Student: What chemical problem does this site on the DUF4440 domain-containing protein from Bacilli pose?

Tutor: Its loops, strands and helices put greasy methionines and aromatic rings beside charged glutamates and arginines. A binder has to cover the former without cutting the latter off from water or a polar partner.

Student: The target sequence is: MIEEILKNRYRQVNNAMVAKDTKNLAELIAPDSVLVHMMGYVQPVKEWLGPIESEEMGYYAWQEDAIKAIYIADNTASLVGQSRVKAQIWRVESATWRLQIKMDFEKIDNDWKIIKQSASTY

The starting design, a 70-residue helical minibinder, is: ESLETLRRYFGFAVLGAEYSIGQFLEKAAKSRENPEAREQAEHALEFAGIHLRLAAVLFREIIEKERALQ

Folding the sequences together gives this model.
């Protein structure tokens, strides 16, 4: 049951990215959350959401390959999601990204909020 | 976009290219004996190219904005 909730959070984030639904993203993700980029830059969520709203980053499609390494404790959890994402940045030609996200959760007010995302490739 | 934002994203693009080239070199070293590593090397090289194109676009925009502010 909790495992399925966490998988759905991963899917909700990806769906919101394609829909450019930054309001929904802000509801799924804790306001002090960060995105850790592949090269180590730690980006606050408020900075990360800007390019999506301005359409400087465009997600066109996504396809789930795997959700694995699911760990659940009393008030924390994590998973690793792997998806092929078709995206375009700054009008550079779109490409399919093999994007791996380690997604960390915390139970806040009886809701599993995303508190950290760490990006890599697979 | 402000000049500060453009410069930040330019830095990310350059660092992203550097990371992707490193991944390429690591995976390419294993590719003769490991088909999965070969696929990962090809993917990493493609991403290095994308980051370099992004860096080039951002560099041009930075130069144009700097000239417009003079």
């Amino acid at each position: 049951m909790i495992e399925e909730i966490l998988k759905n959070r991963y899917r909700q984030v990806n769906n919101a990215m394609v829909a450019k639904d930054t309001k929904n993203l802000a509801e799924l993700i804790a306001p002090d959350s960060v995105l850790v980029h592949m090269m180590g830059y730690v980006q606050p969520v408020k900075e990360w959401l800007g390019p999506i709203e301005s359409e400087e980053m465009g997600y066109y499609a996504w396809q789930e390959d795997a959700i694995k390494a699911i760990y659940i404790a009393d008030n924390t959890a994590s998973l690793v999601g792997q998806s092929r994402v078709k995206a375009q940045i700054w009008r550079v030609e779109s490409a399919t990204w093999r994007l791996q996200i380690k997604m960390d959760f915390e139970k806040i007010d009886n809701d599993w909020k995303i508190i950290k995302q760490s990006a890599s490739t697979y | 976009e402000s000049l500060e934002t453009l410069r930040r994203y330019f830095g990310f693009a350059v660092l992203g290219a550097e990371y992707s080239i490193g991944q390429f070199l690591e995976k390419a070293a294993k590719s003769r004996e490991n088909p999965e590593a070969r696929e990962q090397a090809e993917h990493a090289l493609e991403f290095a190219g994308i980051h370099l194109r992004l860096a080039a676009v951002l560099f041009r925009e930075i130069i144009e904005k700097e000239r417009a502010l003079q």

Tutor: Each round is compared with the baseline, the best design so far. All structures and binding outcomes here are predictions, with no measurements behind them.

Student: Does the binder substitution Leu54Phe tend to improve or spoil binding?

Tutor: It is predicted to spoil it. Leu54, in helix 2, rests against target Ile89, Trp90 and Val92. With phenylalanine, no reliable binding arrangement emerges, so crowding by the larger ring is only a guess.

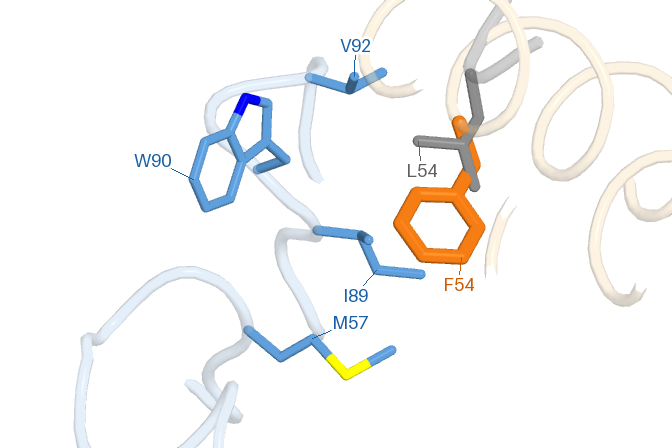
Leu54Phe beside target Ile89, Trp90 and Val92, with the old side chain gray, the new one orange and target residues blue. Only one of the repeated predictions is pictured each time, with dashes for its possible hydrogen bonds; some don't hold up in repeat predictions, and the text doesn't count them.

Student: True or false: Val57Arg and the baseline bind about equally?

Tutor: True, as modelled. This helix 2 valine grazes target Trp90 and Val92. Arginine lies against target Arg91, where repulsion may cancel the added packing. Valine stays.

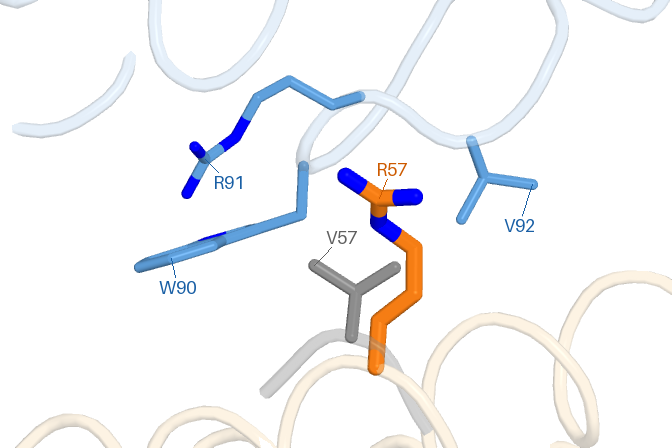
Val57Arg with target Trp90, Arg91 and Val92.

Student: How does Glu39Ala change affinity?

Tutor: It leaves predicted affinity about unchanged. Helix 2 loses its salt bridge to target Arg98, while binder His43 gains contact with target Trp97, perhaps compensating. The starting design remains the baseline.

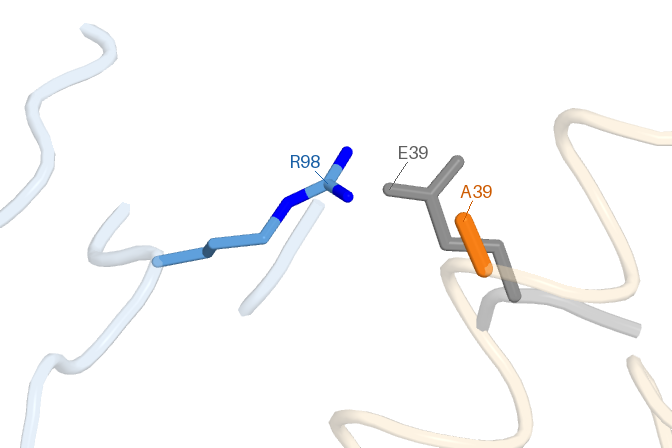
Glu39Ala with target Arg98.

Student: Does binding get worse or better with Ser20Gln?

Tutor: Better, by prediction. Ser20, in helix 1, has no lasting partner, whereas glutamine hydrogen-bonds to target Thr121. Its longer side chain probably spans a gap that serine cannot. Gln20 is carried forward.

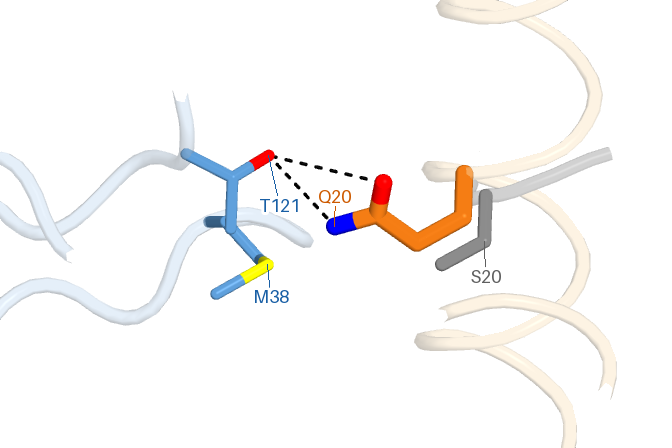
Ser20Gln with target Met38 and Thr121.

Student: What is your best estimate: does Leu54Ser strengthen, weaken or preserve binding?

Tutor: It strengthens predicted binding greatly. Leucine touches target Trp90 and Val92; serine keeps Val92 and hydrogen-bonds to the target's Glu93 backbone. A small polar residue may let that loop settle differently: binder Phe12 gains target Trp90 as binder Glu1 and Leu6 lose it. Binder Tyr9 also gains target Glu56 and Arg91, and Glu1 escapes the like charge of Glu56. Ser54 joins the baseline.

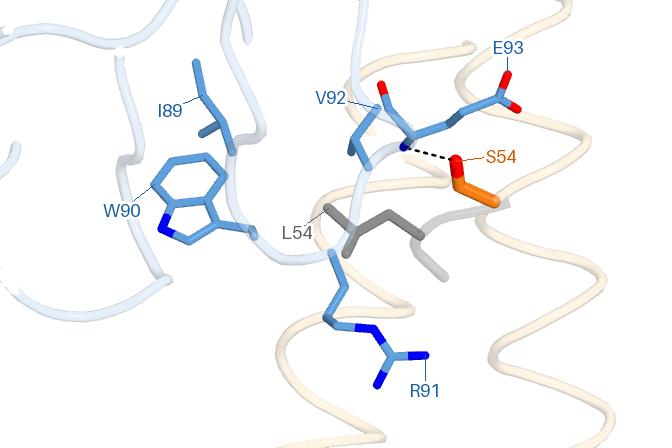
Leu54Ser with target Trp90, Val92 and Glu93.

Student: Would one anticipate weaker predicted binding from Arg8Met with Phe12Tyr?

Tutor: Yes, binding is predicted to be far weaker. In helix 1, methionine gives up Arg8's salt bridge to target Glu47 and hydrogen bond to target Tyr41. Tyrosine keeps Phe12's contacts with target Met39, Tyr41 and Trp90, but other contacts go, including binder Gln20's hydrogen bond. Losing arginine is a plausible cause, though the pair cannot separate the effects.

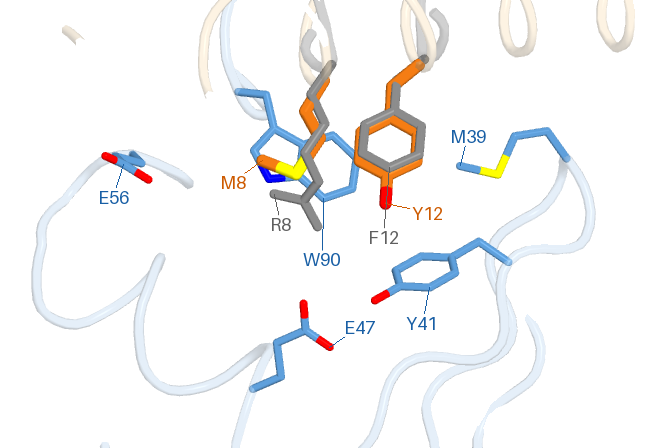
Arg8Met and Phe12Tyr with target Met39, Tyr41, Glu47 and Trp90.

Student: Does Gln20Arg tend to improve or spoil binding?

Tutor: It is predicted to spoil it badly. Glutamine hydrogen-bonds to target Thr121, while the arginine variant cannot be placed with confidence. A neutral amide may fit where a longer, charged group does not.

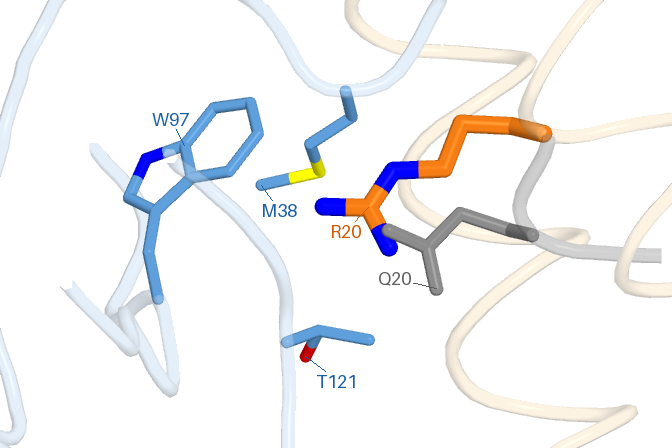
Gln20Arg with target Met38, Trp97 and Thr121.

Student: Claim: Arg53Tyr binds about as well as the baseline. True or false?

Tutor: False; computed binding is far worse. Arg53, in helix 2, forms a salt bridge with target Glu93, which tyrosine merely leans against. Binder Gln20 also loses target Thr121, and binder Phe47 loses target Arg98. Leaving the glutamate unpaired may unsettle the wider interface.

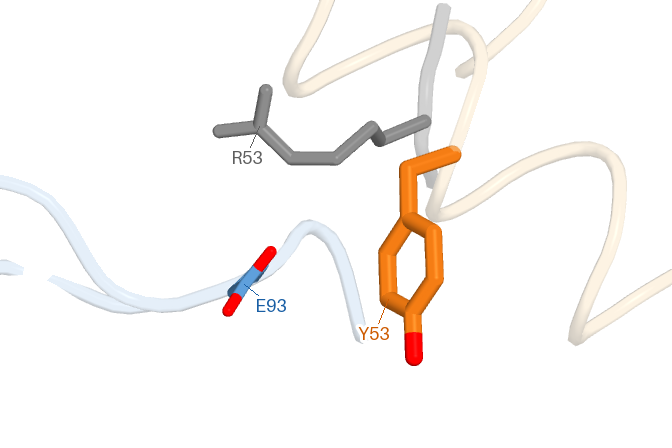
Arg53Tyr with target Glu93.

Student: How does Ile50Met change affinity?

Tutor: It lowers predicted affinity. This helix 2 position keeps target Trp97 but trades target Glu93 for Ala95, and binder Tyr19 loses target Ser120. Flexible methionine may fit less snugly than branched isoleucine.

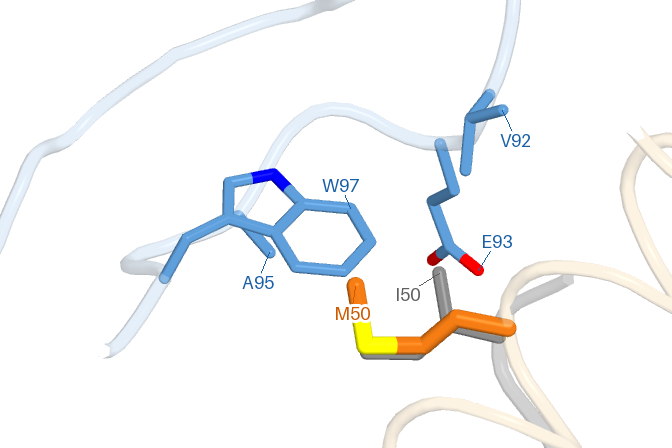
Ile50Met with target Glu93, Ala95 and Trp97.

Student: Is binding worse or better with Tyr9Ile?

Tutor: Worse, as modelled. Tyr9, in helix 1, lies against target Glu56, Trp90 and Arg91. Isoleucine loses Glu56, probably because it lacks the ring's reach and polar tip.

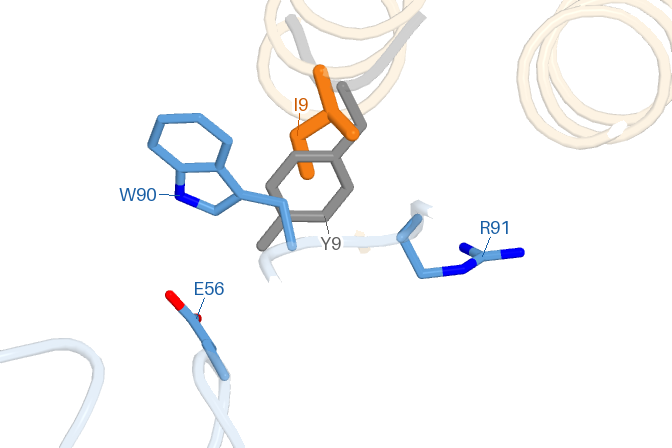
Tyr9Ile with target Glu56, Trp90 and Arg91.

Student: Would you estimate that Glu1Tyr strengthens, weakens or preserves binding?

Tutor: Weakens, by the computed estimate. Glu1, in the binder's opening loop, forms a salt bridge with target Arg91 in this baseline. Tyrosine still touches that arginine, but packing seems a poor replacement for opposite charge.

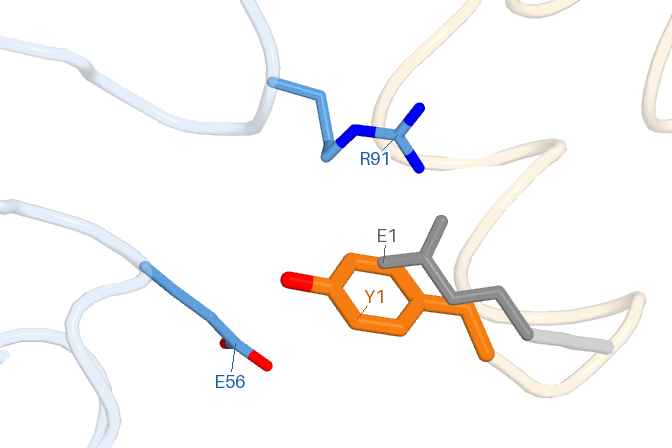
Glu1Tyr with target Glu56 and Arg91.

Student: Would one anticipate Glu39Asp with Val57Arg to bind less well than the baseline?

Tutor: No, better binding is expected. Glu39 has no stable partner in this baseline, whereas aspartate makes a salt bridge to target Arg98. Val57 only brushes target Arg91, whereas arginine hydrogen-bonds to its backbone despite their like charges. Val57Arg alone makes little difference on the starting design, but neither substitution is isolated here, so the credit belongs to the pair. Both are carried forward.

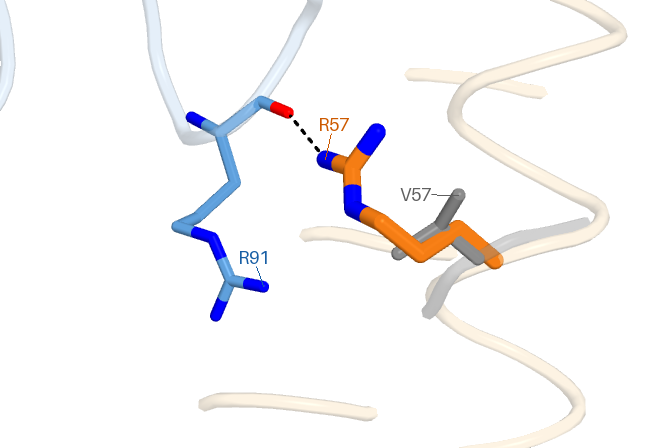
Val57Arg with target Arg91.

Student: Does Leu15Val with Glu61Gly tend to improve or spoil binding?

Tutor: It spoils it, in the prediction. Glycine removes helix 2's salt bridge to target Arg91 and may loosen the helix. In helix 1, valine still touches target Met39, but binder Arg8 loses target Tyr41 and Glu47, and binder Phe12 loses Tyr41 too. Either substitution could contribute.

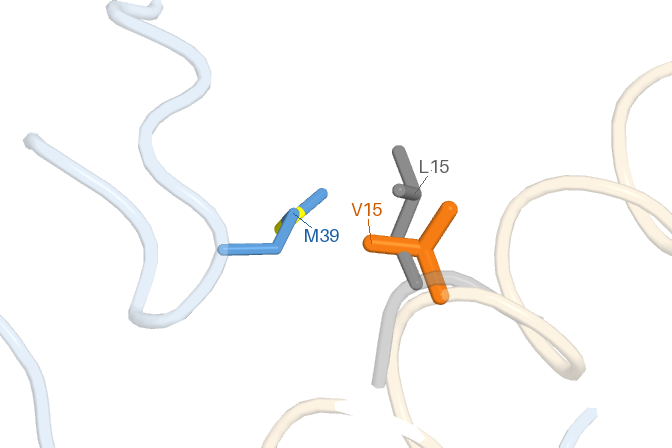
Leu15Val with target Met39.

Student: True or false: Arg53Tyr, made on the present baseline, leaves binding about equal?

Tutor: True, as computed. Tyrosine again replaces the salt bridge to target Glu93 with packing, but now binder Arg57 pairs with that glutamate. This backup may explain why the same substitution is so costly with Val57. Arg53 stays.

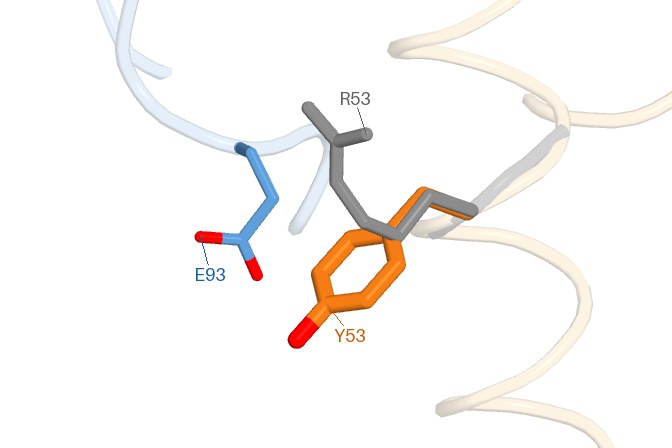
Arg53Tyr with target Glu93.

Student: What does Phe47His do to affinity?

Tutor: It is expected to lower it. Phe47, in helix 2, covers target Trp97, Arg98 and Thr121. Histidine keeps only Trp97 of these and hydrogen-bonds to the target's Thr96 backbone. Binder His43 gains a backbone hydrogen bond too, but binder Tyr19, Gln20 and Asp39 lose contacts. The new bonds apparently cannot replace the broad nonpolar ring.

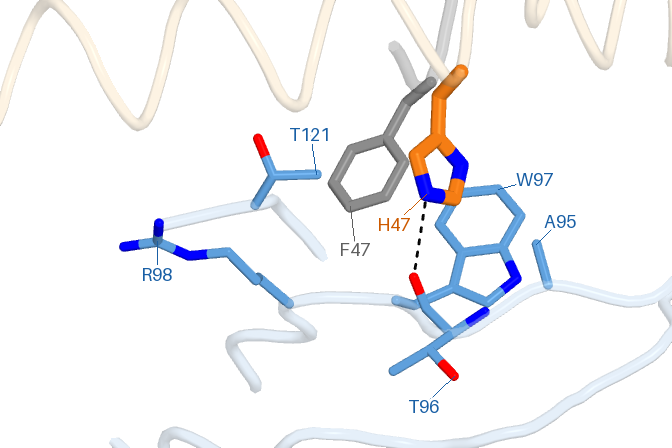
Phe47His with target Thr96, Trp97, Arg98 and Thr121.

Student: Does binding get worse or better with Gln40Glu and Ile50Met together?

Tutor: Worse, by prediction. Position 40, in helix 2, touches target Tyr122 either way, and methionine adds target Ala95 to isoleucine's Glu93 and Trp97. These contacts do not explain the decline, though it agrees with the earlier Ile50Met round.

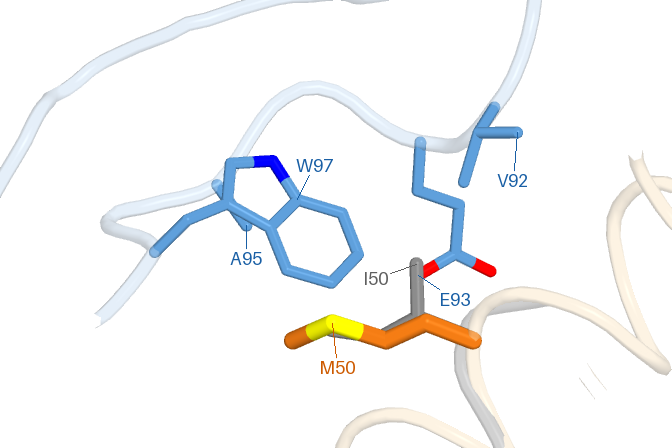
Ile50Met with target Glu93, Ala95 and Trp97.

Student: By your best estimate, does Phe12Glu strengthen, weaken or preserve binding?

Tutor: It weakens modelled binding sharply. Glutamate keeps target Trp90 but loses target Met39 and Tyr41, and binder Arg8 loses its polar partners. A carboxylate probably pays heavily for shedding water in this greasy patch.

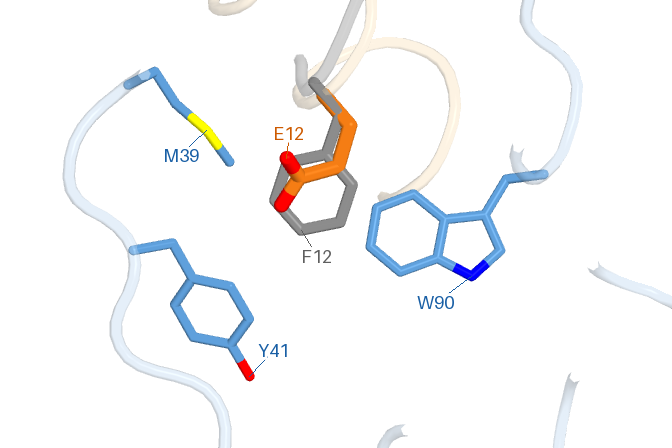
Phe12Glu with target Met39, Tyr41 and Trp90.

Student: Is the His51Leu variant expected to bind less well than the baseline?

Tutor: No, comparable binding is predicted. Either side chain reaches target Val92 and Trp97 from helix 2, suggesting that histidine's polarity is dispensable. Binder Tyr19 and Ile50 lose some packing at no evident cost. His51 stays.

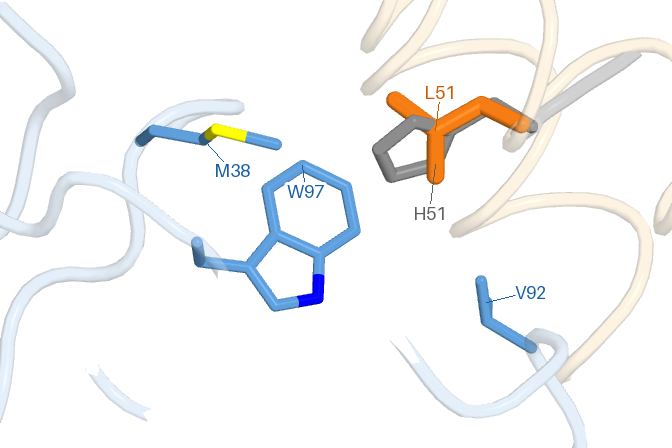
His51Leu with target Met38, Val92 and Trp97.

Student: Does Leu15Val alone tend to improve or spoil binding?

Tutor: It is predicted to spoil it. Both residues touch target Met39, yet binder Arg8 again loses target Tyr41 and Glu47, this time with binder Glu61 intact. Valine is shorter and less suited to a helix, so it may shift how helix 1 sits.

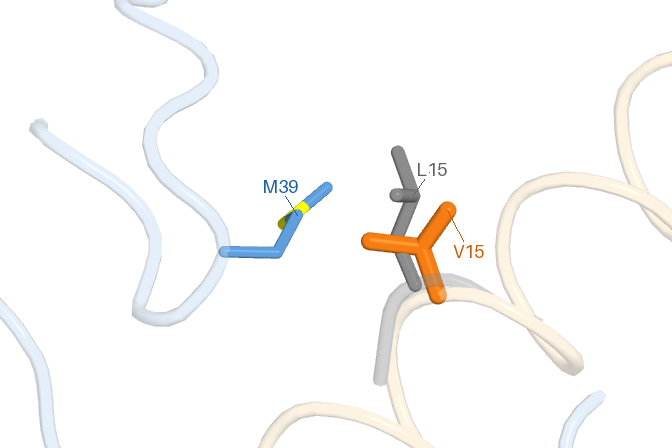
Leu15Val with target Met39.

Student: Which design is best overall?

Tutor: The one carrying Ser20Gln, Glu39Asp, Leu54Ser and Val57Arg. It is predicted to bind far better than the start, with a confidently modelled interface. Its sequence is: ESLETLRRYFGFAVLGAEYQIGQFLEKAAKSRENPEARDQAEHALEFAGIHLRSAARLFREIIEKERALQ

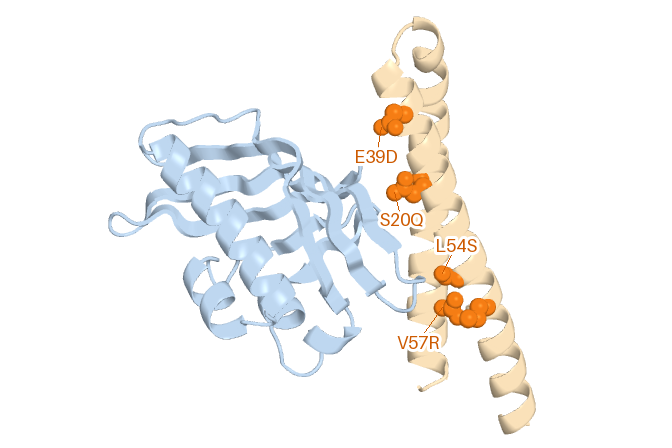
The final complex, with the target pale blue, the binder pale orange and side chains that differ from the start as orange spheres.

Student: So what does this target want from a binder?

Tutor: The predictions favor nonpolar packing edged with well-placed polar groups. On binder helix 1, that means Phe12 and Leu15 against target Met39, Tyr9 reaching target Glu56 and Trp90, and Gln20's neutral amide at target Thr121. On helix 2, it means Phe47 and Ile50 against target Trp97, with small, polar Ser54 at the target's Glu93 backbone. Binder position 51 accepts histidine or leucine.

They also favor matched charges: binder Glu1 near target Arg91, and a binder arginine, at 53 or 57, within reach of target Glu93. Binder Arg8, Asp39 and Glu61 pair with target Glu47, Arg98 and Arg91 respectively, though their separate contributions are unresolved.

They disfavor a bulky ring at binder position 54, arginine at 20, an acid at 12, methionine at 50, tyrosine at 1, and the smaller replacements tried at 9, 15 and 47. How much they penalize losing Arg53 appears to depend on whether a neighbor can take over its salt bridge.